The target is the RQC P-site tRNA stabilizing factor from Bacillus subtilis.

Target sequence: MRLDKFLKVSRLIKRRTLAKEVADQGRISINGNQAKASSDVKPGDELTVRFGQKLVTVQVNELKDTTKKEEAANMYTILKEEKLGE

Starting antibody Fv, numbered sequentially along each chain: VH: EVQLVQSGAEVKKPGASVKVSCKASGYTLTYDWIHWVRQAPGQGLEWIGGIQYRYGDTIYRRKFQGRVTMTADTSTSTVYMELSSLRSEDTAVYYCARRIFNRLVYWGQGTLVTVSS VL: DVQVTQSPSSLSASVGDRVTITCRSSQSGPAEELRRSLSWYLHKPGKAPQLLIYEATIRLSGVPDRFSGSGSGTDFTLTISSLQPEDFATYYCMQALNNRATFGQGTKVEIK

The two are predicted to dock like this:
């Protein structure tokens, strides 16, 4: 699944404008490598997302092409949250 | 607390090899990139290369290609940098650092390697 | 190979002075990608380097607001608006792209 589609369908990023910004500005890594909107996302992948000074790391679970909130939330598991600069 | 703890100082003769360790504590090294940077006396910081912990993918600065080997031990959360065919110019403090996107955020304490006859 | 050049190599200044350090990169590419690749570090003798500024302009949490970064194209600037005694250090810019990194040669800041 494309990264941009995963971000949209999973609702990992709640605000549409922030989701687009994160995808366009290289603020996501997949398995430690900087990703872009066209990057492939697979089950088991580890995504790190930068929100300002905060990092959120998730593991990708099952991939579904869905609009349901319950199914979207099950597409990932939050592994950790880190504050940069401590 | 995130920490990178490096092995102790080493004294080596020209032509020998040195292997410096860098152990993570306070977080899990899964897909992180760990970079190695050195500073020789009176010189600036010099990037050596990096390793992606989980898959062992490496990227080396061309200057060090053929003399440097980076490895990871997933059972101990440790990465290693080995530099062979040592010369006096390799006398330096060697740092490991965790790369987050395009910057080096968390640094080890440094390891002094002295190469002398 | 990417070259990153800092200016000046060293400077002496008094407490309270405004200090400006420049960094120029030979790397080509989209301007926004280049800006996001640029970071600034502080290094004191006997200590590990410390990240100050990333993506050319963003202060790391906990870095005093007297430190600021800016950049245009391949030219970048670190400014210390009012130098403090604890700011004696060597400063480095670093550009990181494609899992590679290049440091500038460093700028030693000495307090009179």
């Amino acid at each position: 699944m494309r990264l941009d589609k995963f971000l949209k369908v999973s609702r990992l990023i709640k605000r549409r404008t922030l989701a687009k910004e994160v995808a366009d500005q290289g603020r996501i890594s997949i398995n430690g490598n900087q990703a872009k909107a066209s990057s492939d996302v697979k089950p088991g992948d580890e995504l790190t997302v930068r929100f300002g000074q905060k990092l959120v790391t998730v593991q990708v679970n099952e991939l579904k092409d869905t609009t349901k909130k319950e199914e979207a939330a099950n597409m990932y598991t939050i592994l950790k949250e880190e504050k940069l600069g401590e | 607390e995130v920490q990178l703890v490096q092995s102790g100082a080493e004294v080596k003769k020209p032509g020998a090899s040195v292997k410096v360790s860098c152990k993570a504590s306070g977080y899990t090294l899964t897909y992180d990139w760990i970079h190695w940077v050195r500073q020789a006396p009176g010189q600036g910081l010099e990037w050596i290369g990096g390793i992606q912990y989980r898959y062992g993918d490496t990227i080396y600065r061309r200057k060090f290609q053929g003399r440097v080997t980076m490895t990871a031990d997933t059972s101990t959360s440790t990465v290693y940098m080995e530099l062979s065919s040592l010369r006096s110019e390799d006398t330096a403090v060697y740092y490991c650092a965790r790369r987050i996107f395009n910057r080096l955020v968390y640094w080890g304490q440094g390891t002094l390697v002295t190469v002398s006859s | 190979d990417v070259q990153v050049t800092q200016s000046p190599s060293s400077l002496s200044a008094s407490v309270g002075d405004r200090v400006t350090i420049t960094c120029r990169s030979s790397q080509s590419g989209p301007a926004e990608e280049l800006r996001r690749s640029l970071s600034w570090y502080l290094h004191k003798p006997g200590k590990a380097p410390q990240l100050l500024i990333y993506e050319a302009t963003i202060r790391l949490s906990g870095v005093p607001d007297r430190f600021s970064g800016s950049g245009s194209g391949t030219d970048f600037t670190l400014t210390i608006s009012s130098l403090q005694p604890e700011d004696f250090a060597t400063y480095y810019c670093m550009q990181a792209l494609n899992n590679r990194a290049t440091f500038g040669q460093g700028t030693k800041v000495e307090i009179k």

Every structure and binding outcome here is computed, not measured.

The first design makes heavy-chain Gln52Leu/Arg103Phe and light-chain Asn99His in the starting antibody, which cannot be placed reliably on the target. The predicted result is a large gain in binding. His99 hydrogen-bonds to target Asn33, Leu52 grazes target Asn31 and Gly32, and Phe103 brushes target Leu84. Phenylalanine may suit that leucine better than a charged arginine, but no single mutation can take the credit. This design becomes the reference, on which new designs build until one outranks it.

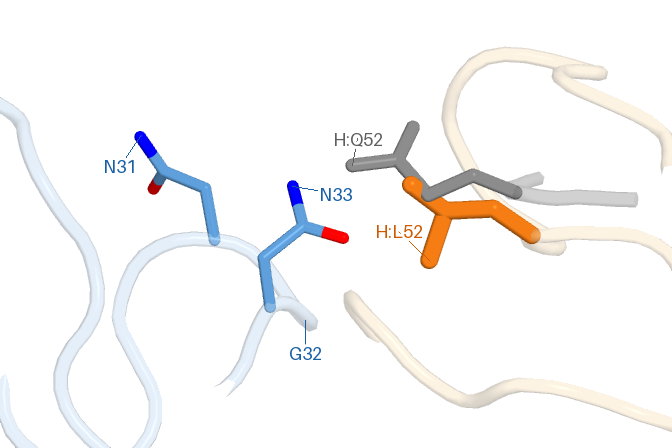
Heavy-chain Gln52Leu, with the old side chain gray, the new one orange, and target Asn31, Gly32 and Asn33 blue. Dashes in these pictures mark polar contacts in a single prediction; the text goes by what most predictions agree on, which may be fewer bonds.

Heavy-chain Thr28Leu/Phe101Asp changes a threonine whose backbone hydrogen-bonds to target Lys80 and a ring resting against target Gly26, Arg27, Ile28, Thr48 and Arg50. This variant is modeled to bind less strongly than the reference. The backbone bond survives and Asp101 forms a salt bridge with Arg50, but light-chain His99 loses its hydrogen bond. The new charge pair may not repay the lost packing.

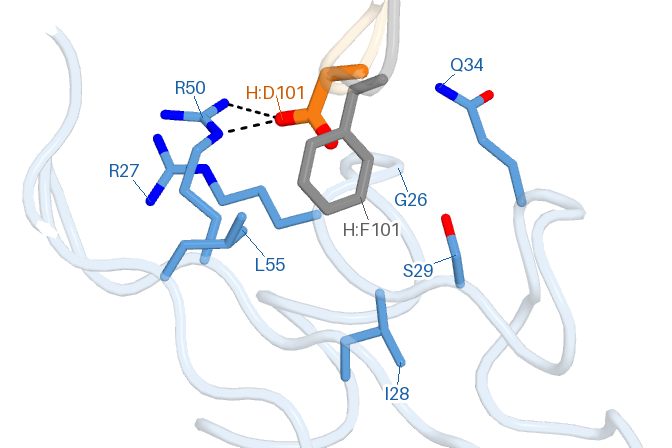
Heavy-chain Phe101Asp beside target Arg27, Ile28 and Arg50.

Next come heavy-chain Thr30Tyr and light-chain Arg36Asn/Tyr54Gln. Thr30 skims target Glu46 and Lys80, Arg36 lies against target Gln25 and bonds to its backbone, and Tyr54 contacts target Gln53 and Leu84. With these mutations, affinity is expected to fall. Tyr30 adds packing and Gln54 hydrogen-bonds to target Arg50 and Gln53, but Asn36 keeps only the backbone bond. Lost light-chain packing may be responsible, along with heavy-chain Tyr106 losing bonds to the target's tail.

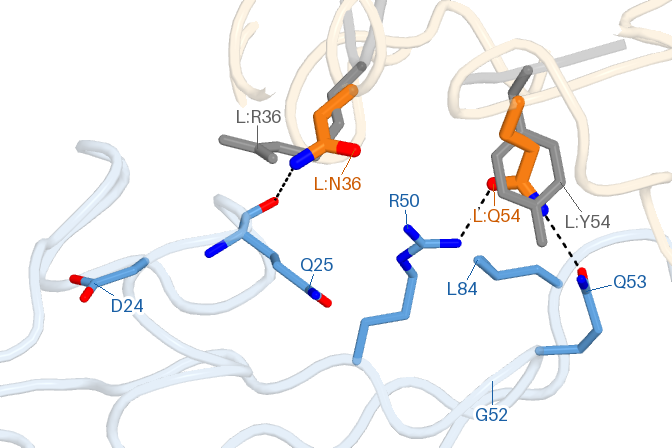
Light-chain Arg36Asn/Tyr54Gln with target Gln25, Arg50, Gln53 and Leu84.

Heavy-chain Leu29Glu/Tyr31Ser comes with light-chain Arg36Ser. Leu29 has no lasting contact, Tyr31 leans on target Asn31 and Glu46, and Arg36 holds target Gln25. The design is predicted to roughly preserve affinity, so the reference stays. Ser31 hydrogen-bonds to Glu46 and Glu29 just reaches it, while Ser36 lets go of the target. Gains and losses plausibly cancel.

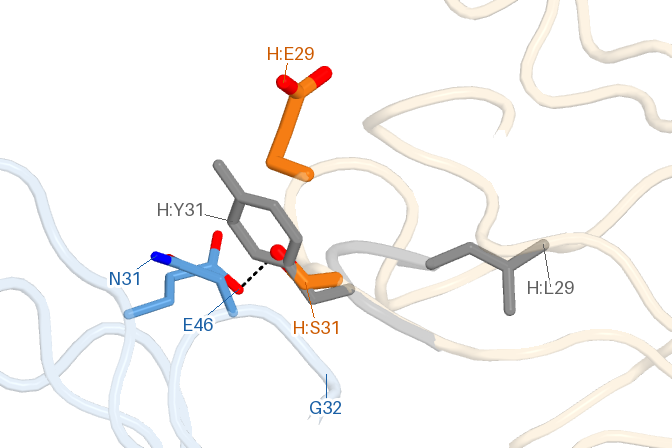
Heavy-chain Leu29Glu/Tyr31Ser near target Asn31, Gly32 and Glu46.

Heavy-chain Tyr106Asn joins light-chain Glu55Trp/Leu60Met. Tyr106 bonds to the target backbone at Lys83, Gly85 and Glu86, Glu55 forms salt bridges with target Arg27 and Arg50, and Leu60 rests on target Leu84 and Gly85. The computed binding call is a loss. Trp55 trades the salt bridges for packing, Met60 retains only Leu84, and Asn106 merely grazes target Glu82. A looser hold on the target's tail is one likely cause.

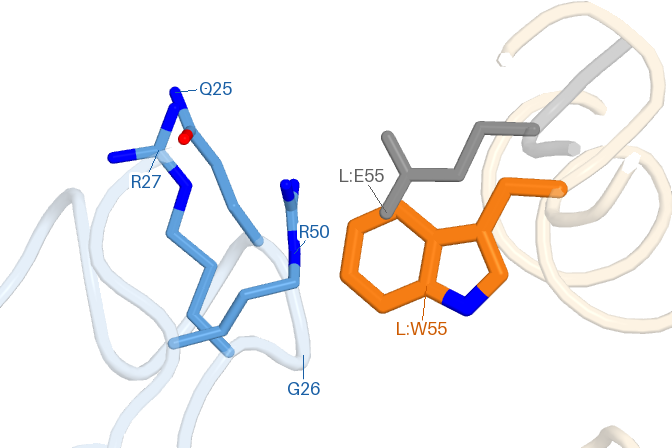
Light-chain Glu55Trp beside target Gly26, Arg27 and Arg50.

Heavy-chain Asp32Tyr/Leu52Thr/Phe101Leu alters faint contacts with target Lys80, Asn31 and Gly32, plus the ring's broad contact around target Ile28 and Arg50. The variant is predicted to engage the target far less strongly than the reference. No reliable bound structure emerges, so contacts cannot explain the drop.

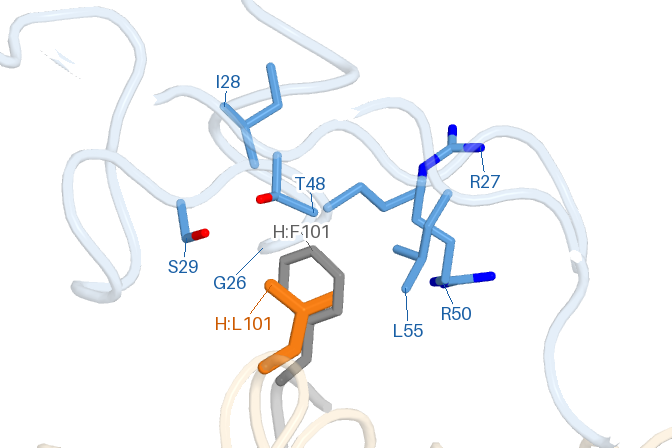
Heavy-chain Phe101Leu with target Arg27, Ile28, Thr48 and Arg50.

In heavy-chain Thr30Arg/Tyr31Asn/Val105Thr, the outgoing threonine and tyrosine both border target Glu46, and the valine brushes target Leu84 and Gly85. Should the binder carry all three mutations, its modeled affinity rises. Arg30 forms a salt bridge with Glu46 and lies against target Leu79, heavy-chain Asn31 hydrogen-bonds to Glu46, and Thr105 makes no persistent contact. Giving that carboxylate both a positive charge and a hydrogen-bond donor probably helps, though no mutation is isolated. This is the new reference.

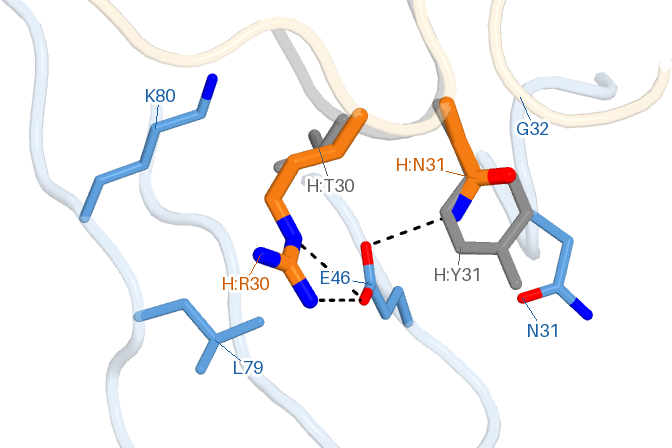
Heavy-chain Thr30Arg/Tyr31Asn near target Asn31, Glu46 and Leu79.

Heavy-chain Asp32Gln/Phe103Ile and light-chain Arg36Asn change residues touching target Lys80, Leu84 and Gln25, respectively. Compared with the reference, predicted affinity is about the same, and the mutations are not kept. Each replacement retains its partner, suggesting that Leu84 accepts another hydrophobic side chain and Gln25 another hydrogen bonder.

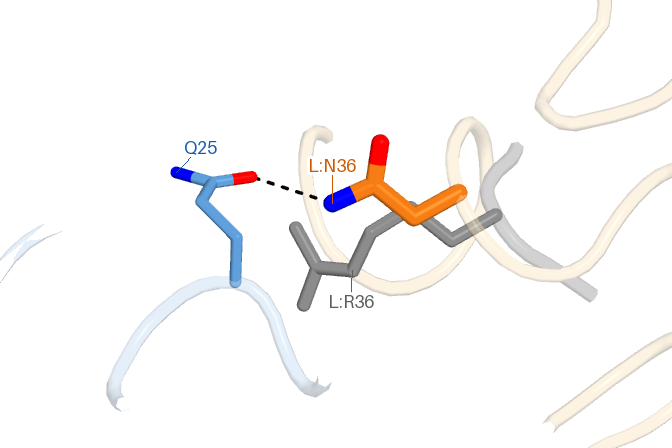
Light-chain Arg36Asn beside target Gln25.

Heavy-chain Ile100Val shortens a side chain touching target Leu55 and Leu84, while light-chain Glu55Trp replaces the acid paired with target Arg27 and Arg50. The binding prediction is essentially no change, leaving the reference in place. Val100 keeps Leu55 alone, and Trp55 lies against both arginines and target Gly26. An aromatic surface may compensate for the missing salt bridges.

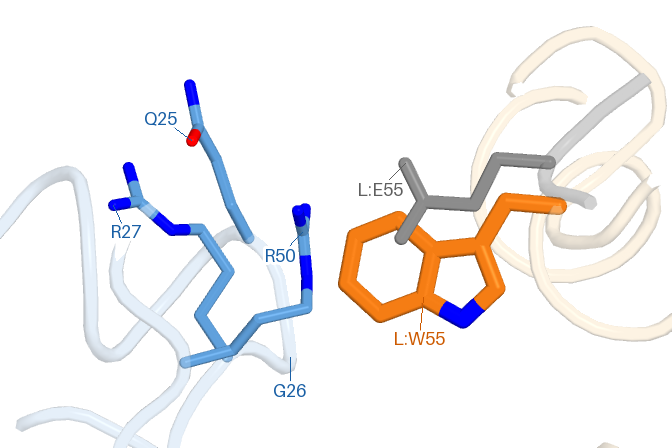
Light-chain Glu55Trp with target Gln25, Gly26, Arg27 and Arg50.

Heavy-chain Arg98Ile is paired with light-chain Tyr54Asp. Arg98 bridges to target Glu82 while sitting near the similarly charged target Lys80, and Tyr54 contacts and hydrogen-bonds to target Gln53. This variant is modeled to bind more weakly than the reference. Ile98 loses touch with the target, and Asp54 pairs with target Arg50. That bridge apparently cannot offset the losses, which include the tail contacts of heavy-chain Tyr106 and light-chain Leu60.

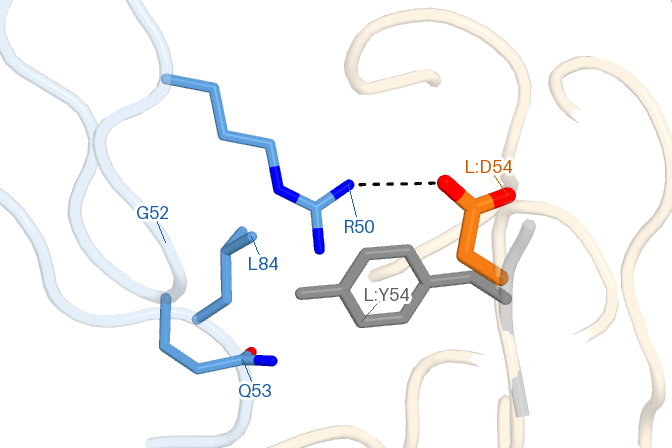
Light-chain Tyr54Asp near target Arg50, Gln53 and Leu84.

Heavy-chain Ile100Leu/Tyr106Asp changes the isoleucine on target Leu55 and Leu84 and the tyrosine bonded to the backbone of target Lys83. With this pair, affinity is expected to hold steady, and the reference stands. Leu100 touches only Leu55 and Asp106 finds no stable partner, so the lost contacts seem dispensable here.

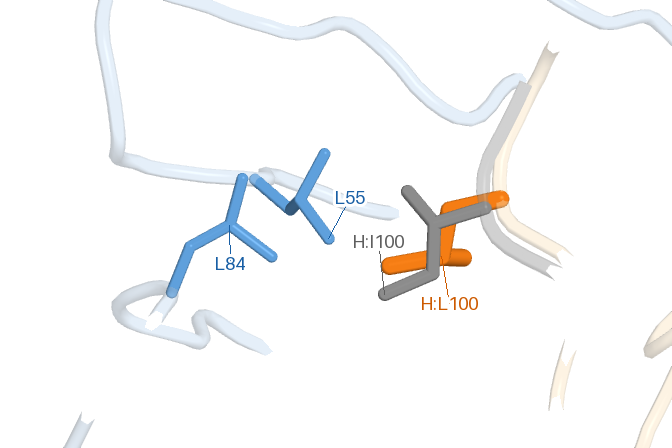
Heavy-chain Ile100Leu beside target Leu55 and Leu84.

Heavy-chain Phe101Asp and light-chain Glu55Asp replace two residues that both meet target Arg27 and Arg50. Together they are predicted to leave affinity near that of the reference, which is retained. Both aspartates form salt bridges with Arg50, while heavy-chain Phe103 settles against it and heavy-chain Asn102 bonds to target Gln34. These contacts may cover for the ring, whose importance seems to depend on context.

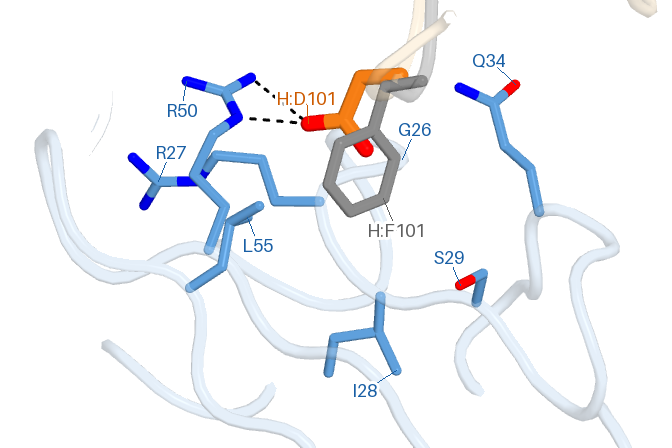
Heavy-chain Phe101Asp with target Arg27, Gln34 and Arg50.

Heavy-chain Arg30Asn/Trp33Leu and light-chain Arg36Asp replace the salt-bridge partner of target Glu46 and the side chains bonded to the target backbone at Gly32 and Gln25. The computed call is a large loss of binding. The antibody has no dependable placement. Removing several anchors together may be too much, but their individual shares are unknown.

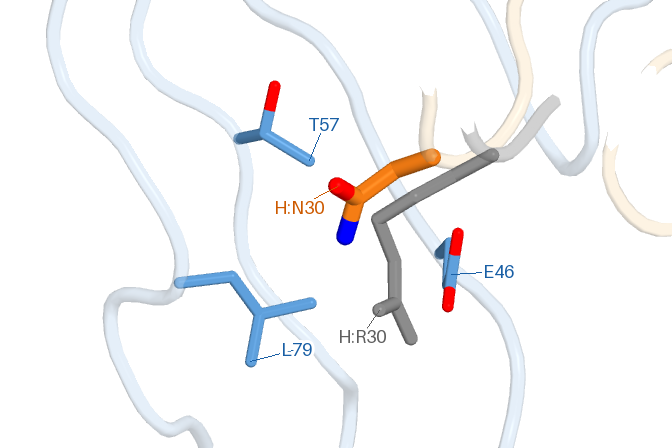
Heavy-chain Arg30Asn near target Glu46, Thr57 and Leu79.

Heavy-chain Asn31Ser/Tyr55Ser accompanies light-chain Glu55Arg. The asparagine bonds to target Glu46, the tyrosine skims target Asn31, and the glutamate pairs with target Arg27 and Arg50. The variant is predicted to bind about as strongly as the reference and is set aside. Ser31 keeps the Glu46 bond, and Ser55 loses contact. Light-chain Arg55 sits near Arg50 but bonds to the backbone of target Gln25, perhaps offsetting the repulsion.

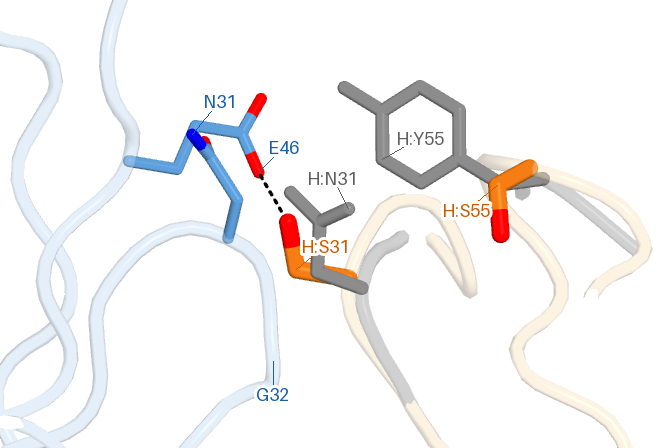
Heavy-chain Asn31Ser/Tyr55Ser with target Asn31, Gly32 and Glu46.

Heavy-chain Trp33Asn and light-chain Tyr54Asp swap out aromatics that hydrogen-bond to target Gly32 and Gln53, respectively. Should the binder carry both, its predicted affinity falls sharply. Asp54 again bridges to target Arg50, but heavy-chain Asn33 hardly reaches Gly32, and packing around target Leu84 thins. Small polar residues probably cannot match the reach and surface of these rings.

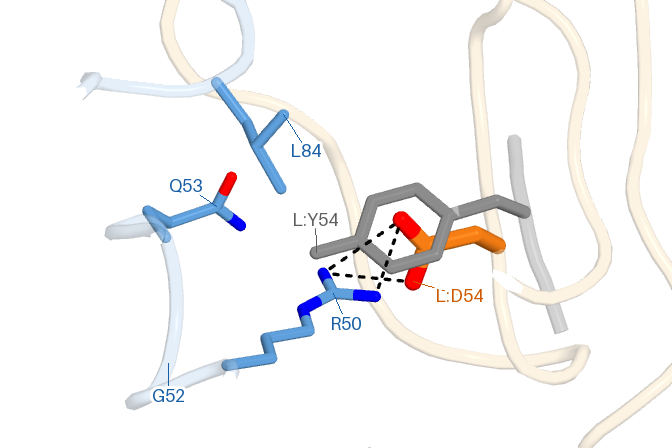
Light-chain Tyr54Asp beside target Arg50, Gly52 and Gln53.

Heavy-chain Tyr55Arg and light-chain His99Asn change a tyrosine grazing target Asn31 and a histidine resting on target Asn33. Compared with the reference, the pair is predicted to enhance affinity, and both are kept. Arg55 remains peripheral, while the restored Asn99 hydrogen-bonds to Asn33. Heavy-chain Trp33 now bonds to Asn33 too, and heavy-chain Arg99 to the backbone of target Gly32. This network may outweigh a lost salt bridge between heavy-chain Arg54 and target Glu46.

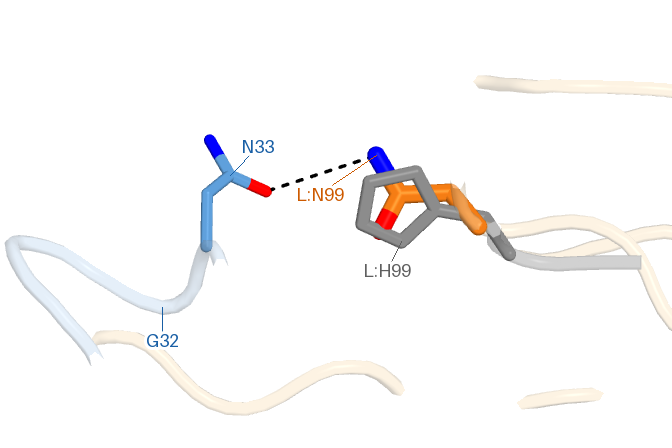
Light-chain His99Asn near target Gly32 and Asn33.

That design is the best overall, predicted to bind far better than the start. It carries heavy-chain Thr30Arg/Tyr31Asn/Gln52Leu/Tyr55Arg/Arg103Phe/Val105Thr with the original light chain.

Final sequence: VH: EVQLVQSGAEVKKPGASVKVSCKASGYTLRNDWIHWVRQAPGQGLEWIGGILYRRGDTIYRRKFQGRVTMTADTSTSTVYMELSSLRSEDTAVYYCARRIFNFLTYWGQGTLVTVSS VL: DVQVTQSPSSLSASVGDRVTITCRSSQSGPAEELRRSLSWYLHKPGKAPQLLIYEATIRLSGVPDRFSGSGSGTDFTLTISSLQPEDFATYYCMQALNNRATFGQGTKVEIK

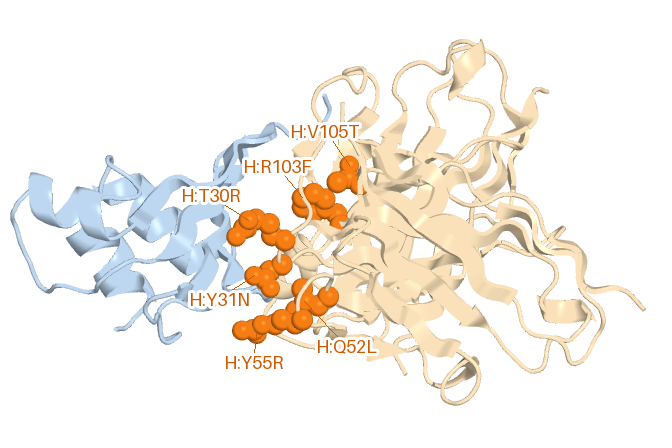
The final complex, with the target pale blue, the binder pale orange, and side chains that differ from the start as orange spheres.

Against this target, the predictions favor a positive side chain at heavy-chain 30 and a small hydrogen bonder at 31, both facing target Glu46. Around target Gly32 and Asn33, they favor heavy-chain Trp33 and Arg99 with light-chain Asn99. Hydrophobic residues at heavy-chain 100 and 103 and light-chain 60 suit the patch formed by target Leu55 and Leu84. Light-chain Tyr54 and heavy-chain Phe101 cover the area around target Arg50, while heavy-chain Arg98 pairs with target Glu82. Light-chain 55 tolerates varied chemistry.

The predictions argue most against shrinking heavy-chain Trp33 or light-chain Tyr54, even for a new salt bridge. Every design that does so ranks lower, although each also carries other mutations.